Target, a Uma2 family endonuclease from Actinomycetospora: MPSERSVPPLTPGRLPGIRLSTPTGGGYGRAVIPVAAVIAEALEAQAPADLVVVRRAPVHFPGAVVRTPALLVAGAVRASYGPTDVRLAVEVEPTDDDRTSSPAVYGEHGVPHVWRVTPEPPTIRVFALRDGVHQQVAASAHVLAHAPFRLRVDLTEPTGR

Starting design, a minibinder of 84 residues: SFLAALERLAGGEPPRNPEEILERIRRAMPGRDPGKEPVTEQEGYEIFAEYQAKSPRVREMAKTFARLVQEERDRREAEEAARQ

Backbone model:
């Protein structure tokens, strides 16, 4: 479990803890970039003006169920999100929540897109809603998508200069 | 107008915490007494919910506010975990 946010760095060749052509292994600085931050920056750079990317905001579902995805995409910044406010929820392994409930509750309440992200190896699993159930439609370190907006996220690329 | 006042305040130095943003909102409200009627986090969100679509500057301030609220929450949780 690298990084205290359970989110290891994302940058290709720098994940996790900087994939360093290192002579002695880890411990390169504190340049570990959590996978959620890399994804957030990519989504923020590409999001149209009418959408916002929000980090670690709770989503309240019926039955007093609450999920706090690493990121969400919505039409506005809000104090509280319900499922109809969320266009994409991005969940990062590895909390116990990830194993039992995240895809089901999102799909049961109509959230159209969910990504489940595994930092090592860096993989984005893309889920799309079909008949109330999220089905995985891709698993890749590189995502090209048209929803919730046209976007590209590539966890294999070096972070920018 | 209130929107215009919010836009002026959104152009200042980057805020360091959510309370700075809430104080900027309070100063934009006529008749709101400092110290007696602080703008709450919930009120801040309600104001952003109403105005962020009307102004790109206010939308950016709303995004910053949400980020800072989350950062403060994370810090408090980390401090609590360290005491346990």
């Amino acid at each position: 479990m690298p990084s205290e946010r359970s989110v290891p760095p994302l940058t290709p060749g720098r994940l996790p803890g900087i994939r360093l052509s290192t002579p002695t292994g880890g411990g390169y600085g504190r340049a570990v970039i959590p996978v959620a931050a890399v994804i957030a920056e990519a989504l923020e750079a590409q999001a149209p003006a009418d959408l916002v990317v929000v980090r670690r905001a709770p989503v309240h579902f019926p039955g007093a169920v609450v999920r706090t995805p690493a990121l969400l995409v919505a039409g506005a910044v809000r104090a509280s999100y319900g499922p109809t406010d969320v266009r994409l929820a991005v969940e990062v392994e590895p909390t116990d929540d990830d194993r039992t409930s995240s895809p089901a509750v999102y799909g049961e309440h109509g959230v159209p897109h969910v990504w489940r992200v595994t930092p090592e190896p860096p993989t984005i699993r893309v889920f799309a809603l079909r008949d109330g159930v999220h089905q995985q439609v891709a698993a890749s370190a590189h995502v090209l998508a048209h929803a919730p907006f046209r976007l590209r996220v590539d966890l294999t690329e070096p972070t920018g200069r | 107008s209130f929107l215009a006042a919010l836009e002026r305040l959104a152009g200042g130095e980057p805020p360091r915490n959510p309370e700075e943003i809430l104080e900027r909102i309070r100063r934009a409200m006529p008749g709101r007494d400092p110290g007696k009627e602080p703008v709450t986090e919930q009120e801040g969100y309600e104001i952003f919910a109403e105005y962020q679509a009307k102004s790109p500057r206010v939308r950016e301030m709303a995004k910053t506010f949400a980020r800072l609220v989350q950062e403060e929450r994370d810090r408090r949780e980390a401090e609590e975990a360290a005491r346990q």

The site on the target combined a helical face running from R30 to E44, a strand from V52 to R55 with its flanking loops, and a loop from G75 to A79. In the starting design, binder helix 3 lay along that last loop, with Y45 against target V77, R78 and A79, and Q52 against target A76 and V77. From binder helix 4, A62 met target V77, K63 met target V52, and Q70 rested on target R55 and R56.

Every structure and outcome described here came from computational prediction, and no affinity was measured.

The first candidate, A62L in binder helix 4, was predicted to be strongly deleterious. The alanine's methyl group had sat against target V77, and with leucine there the binder could no longer be placed with confidence. Leucine is chemically a good partner for valine, so the likely problem was a lack of room.

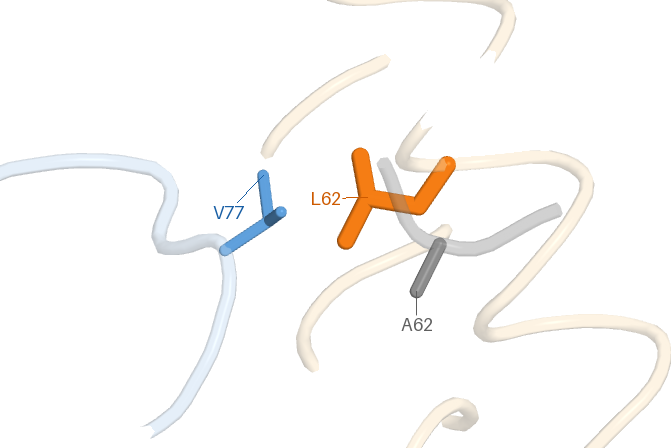
Binder mutation A62L beside target V77, with the old side chain in gray, the new one in orange and the target in blue. Dashes in these pictures mark polar contacts in a single prediction; the text follows the consensus of the predictions, so the two can differ.

D74S, farther along helix 4, came out neutral in the prediction. The aspartate had only grazed target R56, and the serine did the same. In this pose the negative charge apparently contributed little, and the starting design was retained.

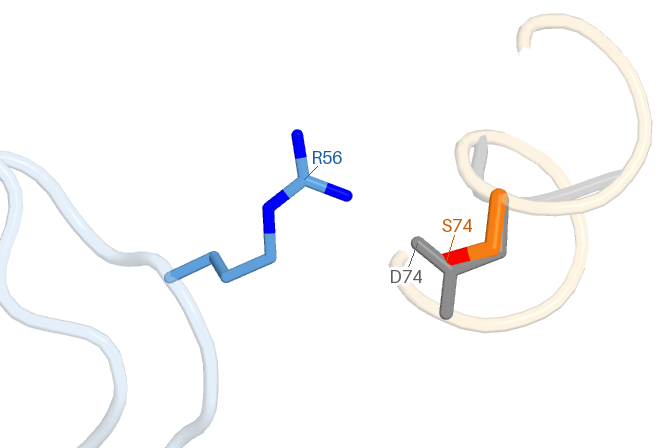
D74S near target R56, with the old binder overlaid on the new pose.

The pair Y45M/R59Q was predicted to be highly deleterious. Binder Y45 had lain across target V77, R78 and A79, while R59 in helix 4 had only brushed target A49, D50, V52 and G75. No reliable binding mode emerged for the mutant. Losing the broad aromatic ring was a plausible cause, although the effects of the two mutations could not be separated.

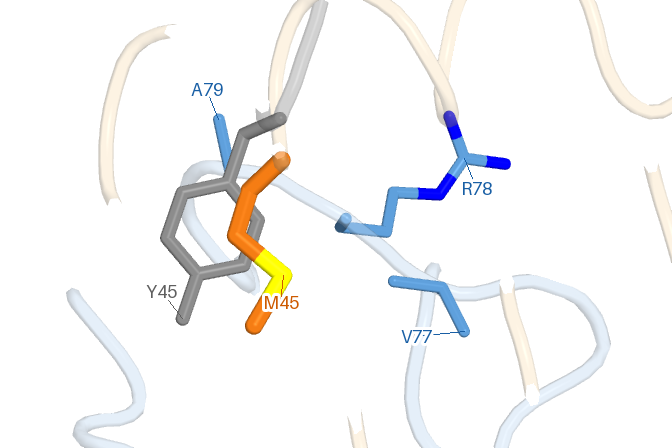
Y45M with target V77, R78 and A79.

For Q52F in helix 3, the predicted effect was deleterious. The glutamine had rested on target A76 and V77 and hydrogen-bonded to the V77 backbone. Phenylalanine lay against target D50, G75 and A76 instead. Its ring could not replace the amide's hydrogen bond, and the new packing seemingly did not make up for losing the hold on V77.

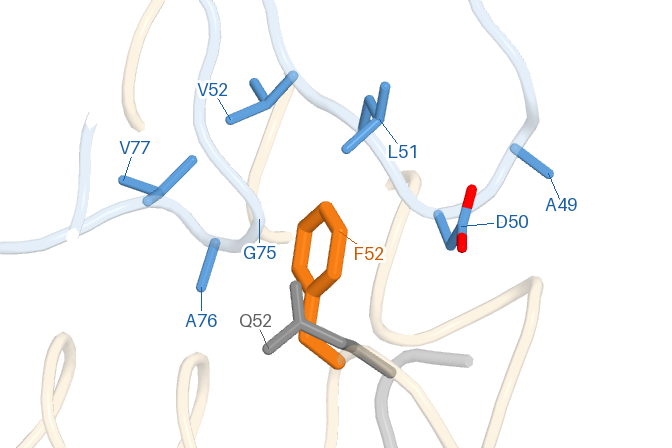
Q52F among target residues including D50, G75, A76 and V77.

Q70R in helix 4 was predicted to be deleterious. The glutamine had leaned on target R55 and R56, and arginine left the binder's placement uncertain. A longer, positively charged side chain beside those arginines could have brought both crowding and repulsion.

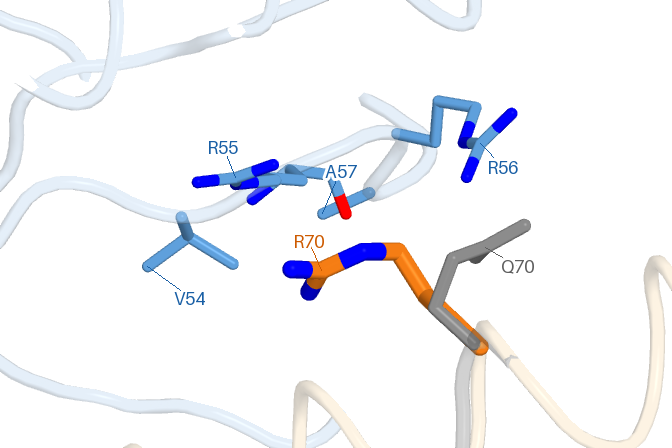
Q70R overlaid on the earlier design's pose, beside target V54, R55, R56 and A57.

The prediction for Q42I in helix 3 was neutral. The glutamine had made only marginal contact with target A79, and the isoleucine made no lasting contact at all. Although the pose shifted, there seemed to have been little to lose at this position in the starting design.

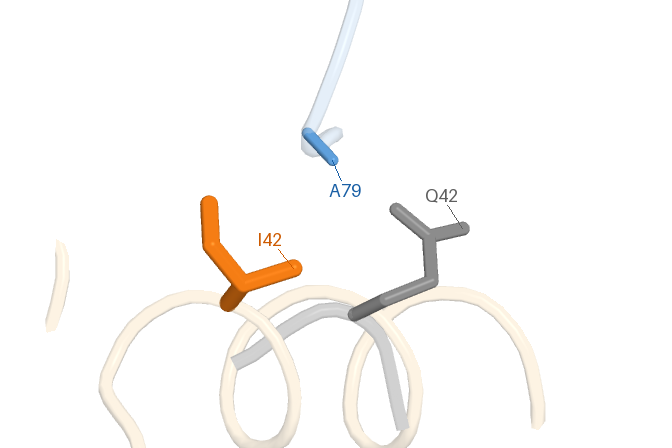
Q42I near target A79.

Combining Y45D/A62S had a strongly deleterious predicted effect. Both original binder residues had touched target V77, with Y45 extending over target R78 and A79, and the mutant had no dependable docked position. Polar groups around a valine would be costly to bury, which may explain the result, but neither mutation was tested alone.

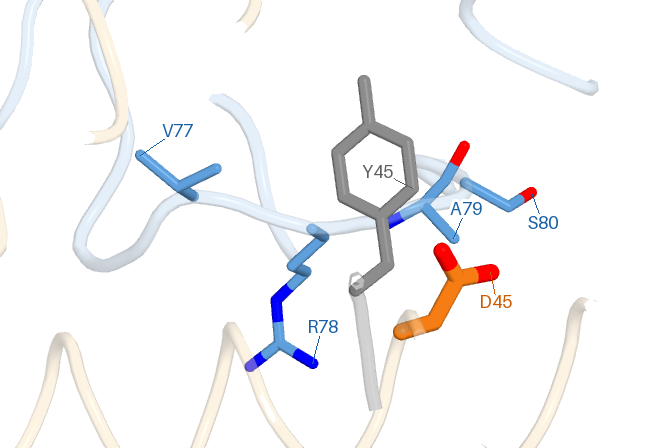
Y45D overlaid on the earlier design's pose, with target V77, R78, A79 and S80.

R59Y/R73V, both in helix 4, was predicted to be severely deleterious. Binder R59 had skimmed target A49, D50, V52 and G75, and binder R73 had just reached target R56. With both replaced, the complex could not be modelled confidently. Such light contacts did not explain so large an effect.

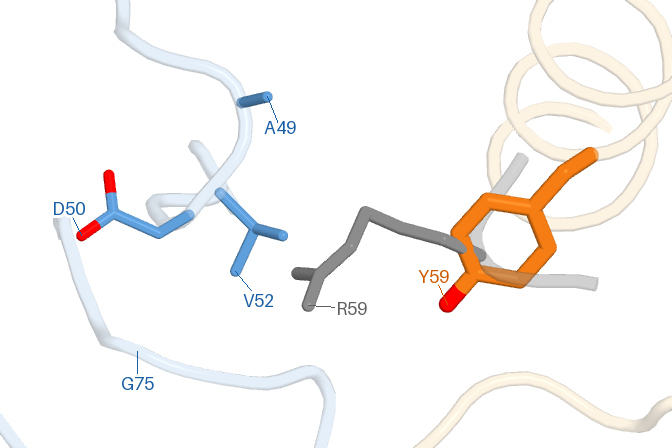
R59Y overlaid on the earlier design's pose, near target A49, D50, V52 and G75.

R27E, a charge reversal in helix 2, was predicted to be neutral. Neither side chain made sustained contact with the target. Elsewhere, binder R59 gained a hydrogen bond to the backbone of target A49, with no evident benefit. The starting design remained the best design so far.

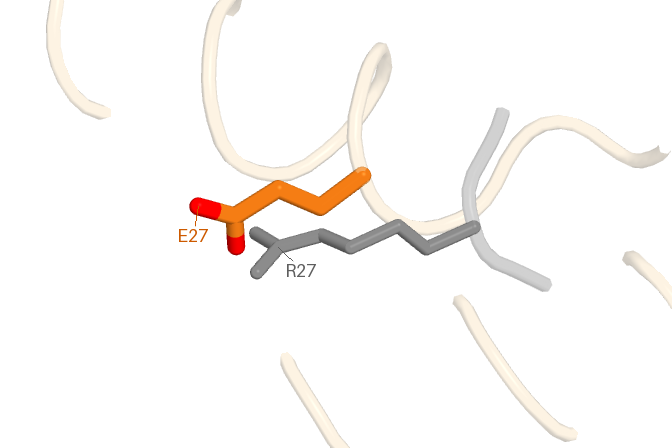
R27E, with no target residue close enough to be drawn.

Q70G in helix 4 was predicted to be beneficial. Where glutamine had pressed against target R55 and R56, glycine scarcely reached R55, and the binder shifted. In helix 3, binder Q42 gained a hydrogen bond to the backbone of target A79, binder E46 settled against that same alanine, and binder A49 met target R78, which binder Y45 no longer touched. Glycine usually costs a helix some stability, but removing the side chain may have let the binder seat better along the target loop. This candidate became the best design so far.

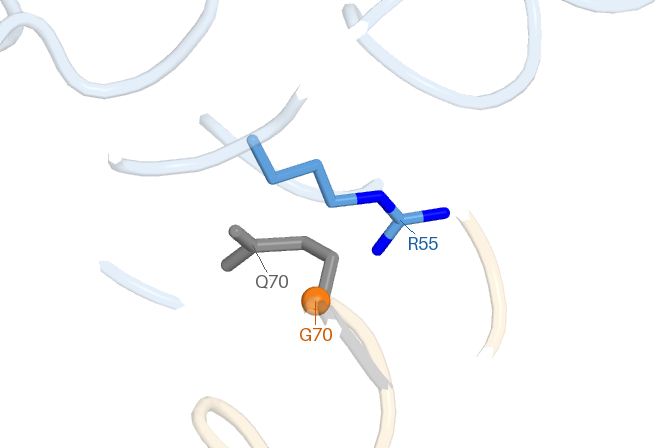
Q70G near target R55, with the old binder overlaid on the new pose.

On the Q70G background, D74S was predicted to be deleterious. In that design binder D74 formed salt bridges with target R55 and R56. Serine gave them up and only brushed target I33, and the pose moved again. A mutation that had been neutral earlier now carried a cost, probably because the aspartate had acquired charged partners.

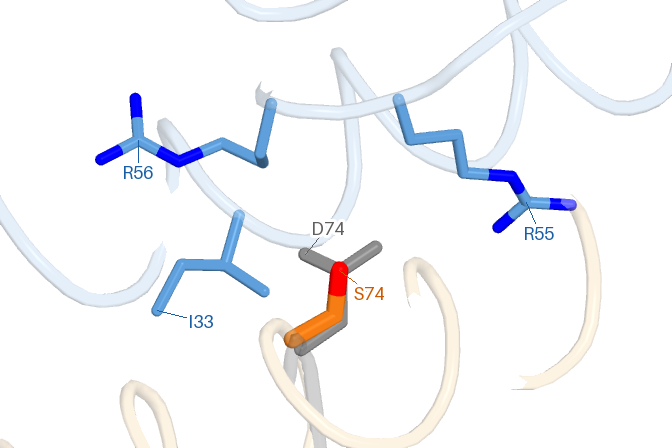
D74S with target I33, R55 and R56.

The candidate Q52G/D74V was deleterious by prediction. Glycine at binder position 52 lost the contact with target A76 and V77, including the backbone hydrogen bond. Valine at binder position 74 exchanged the salt bridges to target R55 and R56 for nonpolar contact with target I33. Either loss could have contributed, since single mutations at both positions had already been unfavorable.

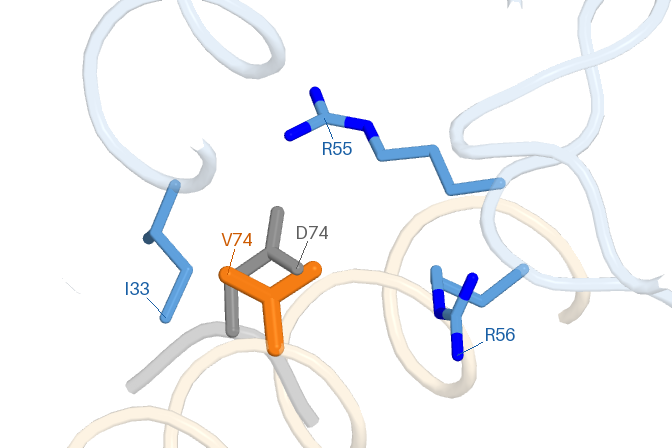
D74V with target I33, R55 and R56.

K63Y/R67Q, on successive turns of helix 4, was predicted to be strongly deleterious. Binder K63 had lain against target V52 and binder R67 against target E44, and the mutant found no well-defined position on the target. A rigid ring may have fitted poorly where the flexible lysine had been, or the loss of positive charge near E44 may have mattered. The pair did not distinguish these possibilities.

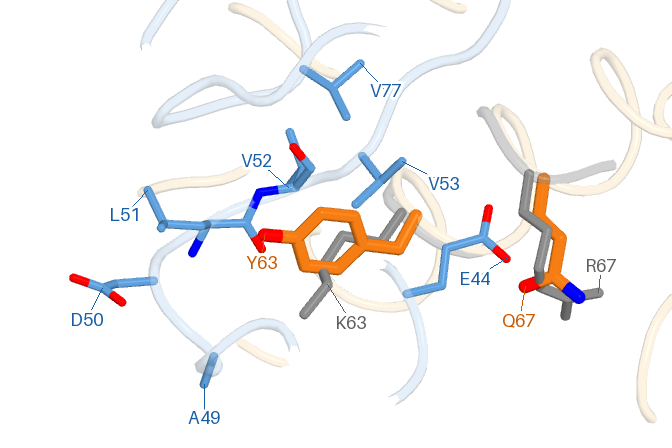
K63Y/R67Q overlaid on the earlier design's pose, with target residues including E44, A49, V52 and V77.

With E71K in helix 4, the predicted outcome was neutral. The glutamate had been in a mixed environment, forming a salt bridge with target R55 while sitting near the like charge of target E44. Lysine made only glancing contact with R55. Losing an attraction and a repulsion together may have evened out, and the Q70G design stayed in place.

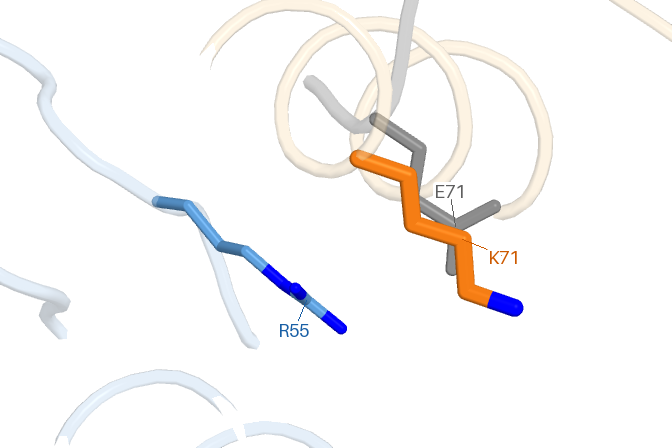
E71K beside target R55.

Together, K63R/D74S were predicted to be beneficial. Arginine at binder position 63 kept the lysine's contact with target V52, added contact with target A49, and hydrogen-bonded to the backbone of target A47, P48, A49 and L51. Its guanidinium group can donate hydrogen bonds in several directions, which suits a loop with exposed carbonyls. Binder S74 replaced the aspartate's salt bridges with a hydrogen bond to target R55, and binder R73 gained one to the R55 backbone. Because D74S alone had been deleterious on the same background, K63R was the likely source of the gain, though whether serine helped in its company remained unknown. Both mutations joined Q70G in the best design so far.

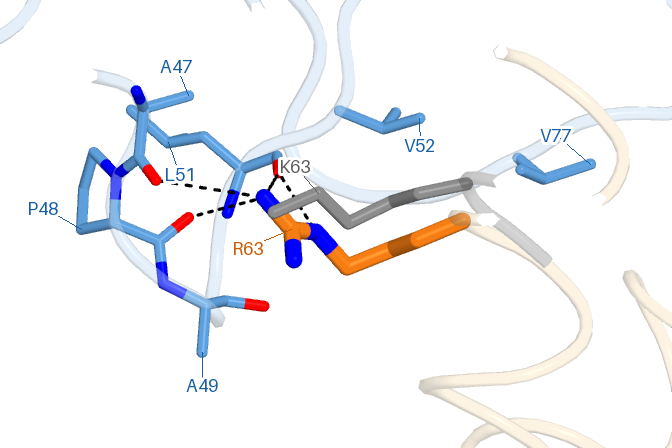
K63R with target A47, P48, A49, L51, V52 and V77.

E46N in helix 3 had a predicted effect that was severely deleterious. The glutamate had rested against target A79, which the shorter asparagine hardly reached. Over in helix 4, binder R63 also lost its hydrogen bond to the backbone of target A49. The longer side chain may have helped hold the binder in position, but these modest changes did not fully account for the size of the effect.

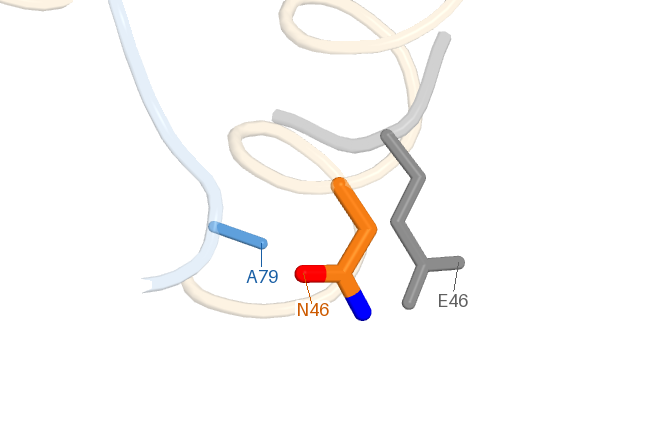
E46N beside target A79.

E71R in helix 4 was predicted to be beneficial. In the best design so far, the glutamate sat near the like charge of target E44 and no longer formed its salt bridge with target R55. Arginine lay against target E41 and formed a salt bridge with it, at the price of approaching the positive R55. Lysine had been neutral here, so arginine's reach and shape may have mattered beyond its charge, although the two were tested on different backgrounds. The mutation was kept.

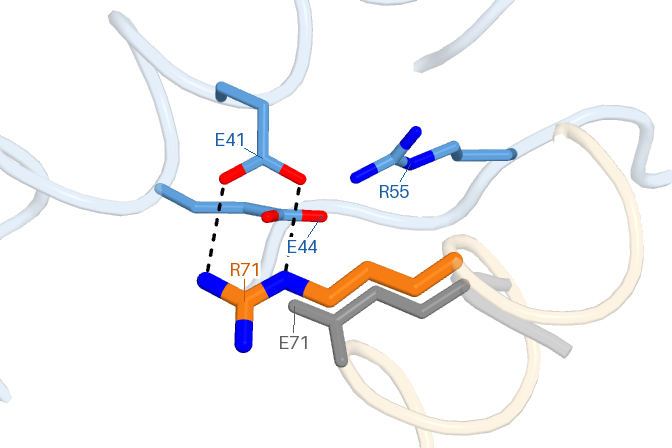
E71R with target E41, E44 and R55.

The best design overall carried K63R/Q70G/E71R/D74S. Relative to the starting design, this set was predicted to be strongly beneficial, and the interface was modelled with confidence.

Final design: SFLAALERLAGGEPPRNPEEILERIRRAMPGRDPGKEPVTEQEGYEIFAEYQAKSPRVREMARTFARLVGRERSRREAEEAARQ

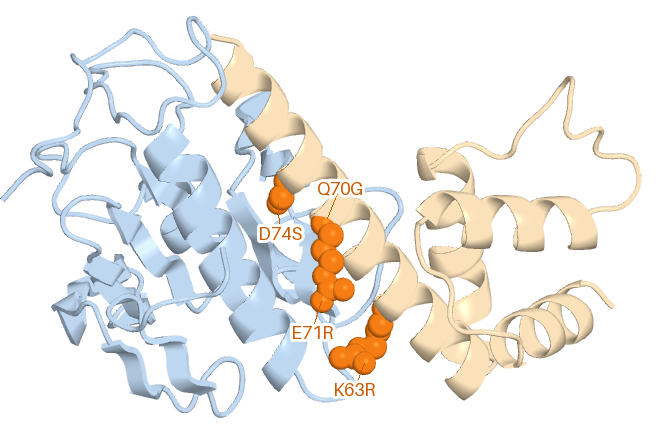
The whole final complex, with the target in pale blue, the binder in pale orange and the side chains that differ from the start as orange spheres.

Against this target, the predictions favored a binder that held the target's G75 to A79 loop through both packing and backbone hydrogen bonds. Around target V77, that meant an aromatic residue at binder position 45, a hydrogen-bonding glutamine at 52 and a small alanine at 62, though the evidence for Y45 came only from paired mutations. At target A79, it meant the reach of glutamate at binder position 46, alongside a backbone hydrogen bond from binder Q42. Binder R59 added hydrogen bonds to the backbone of target D50 and G75 in the final model.

Along the rest of helix 4, the predictions favored arginine at 63 to engage the backbone of the target's A47 to L51 loop, glycine at 70 to leave room beside target R55, and arginine at 71 to pair with target E41. Binder R67 lay against target E44, while binder R73, S74 and E77 supplied hydrogen bonds and a salt bridge around target R55 and R56. The predictions disfavored added bulk at 62, an aromatic ring at 52, a long positive side chain at 70 and the shorter asparagine at 46, as well as replacing the binder pairs R59 and R73 or K63 and R67 with the uncharged residues tried. The preference at binder position 74 depended on the pose and on accompanying mutations, so a substitution there had to be judged afresh on each background.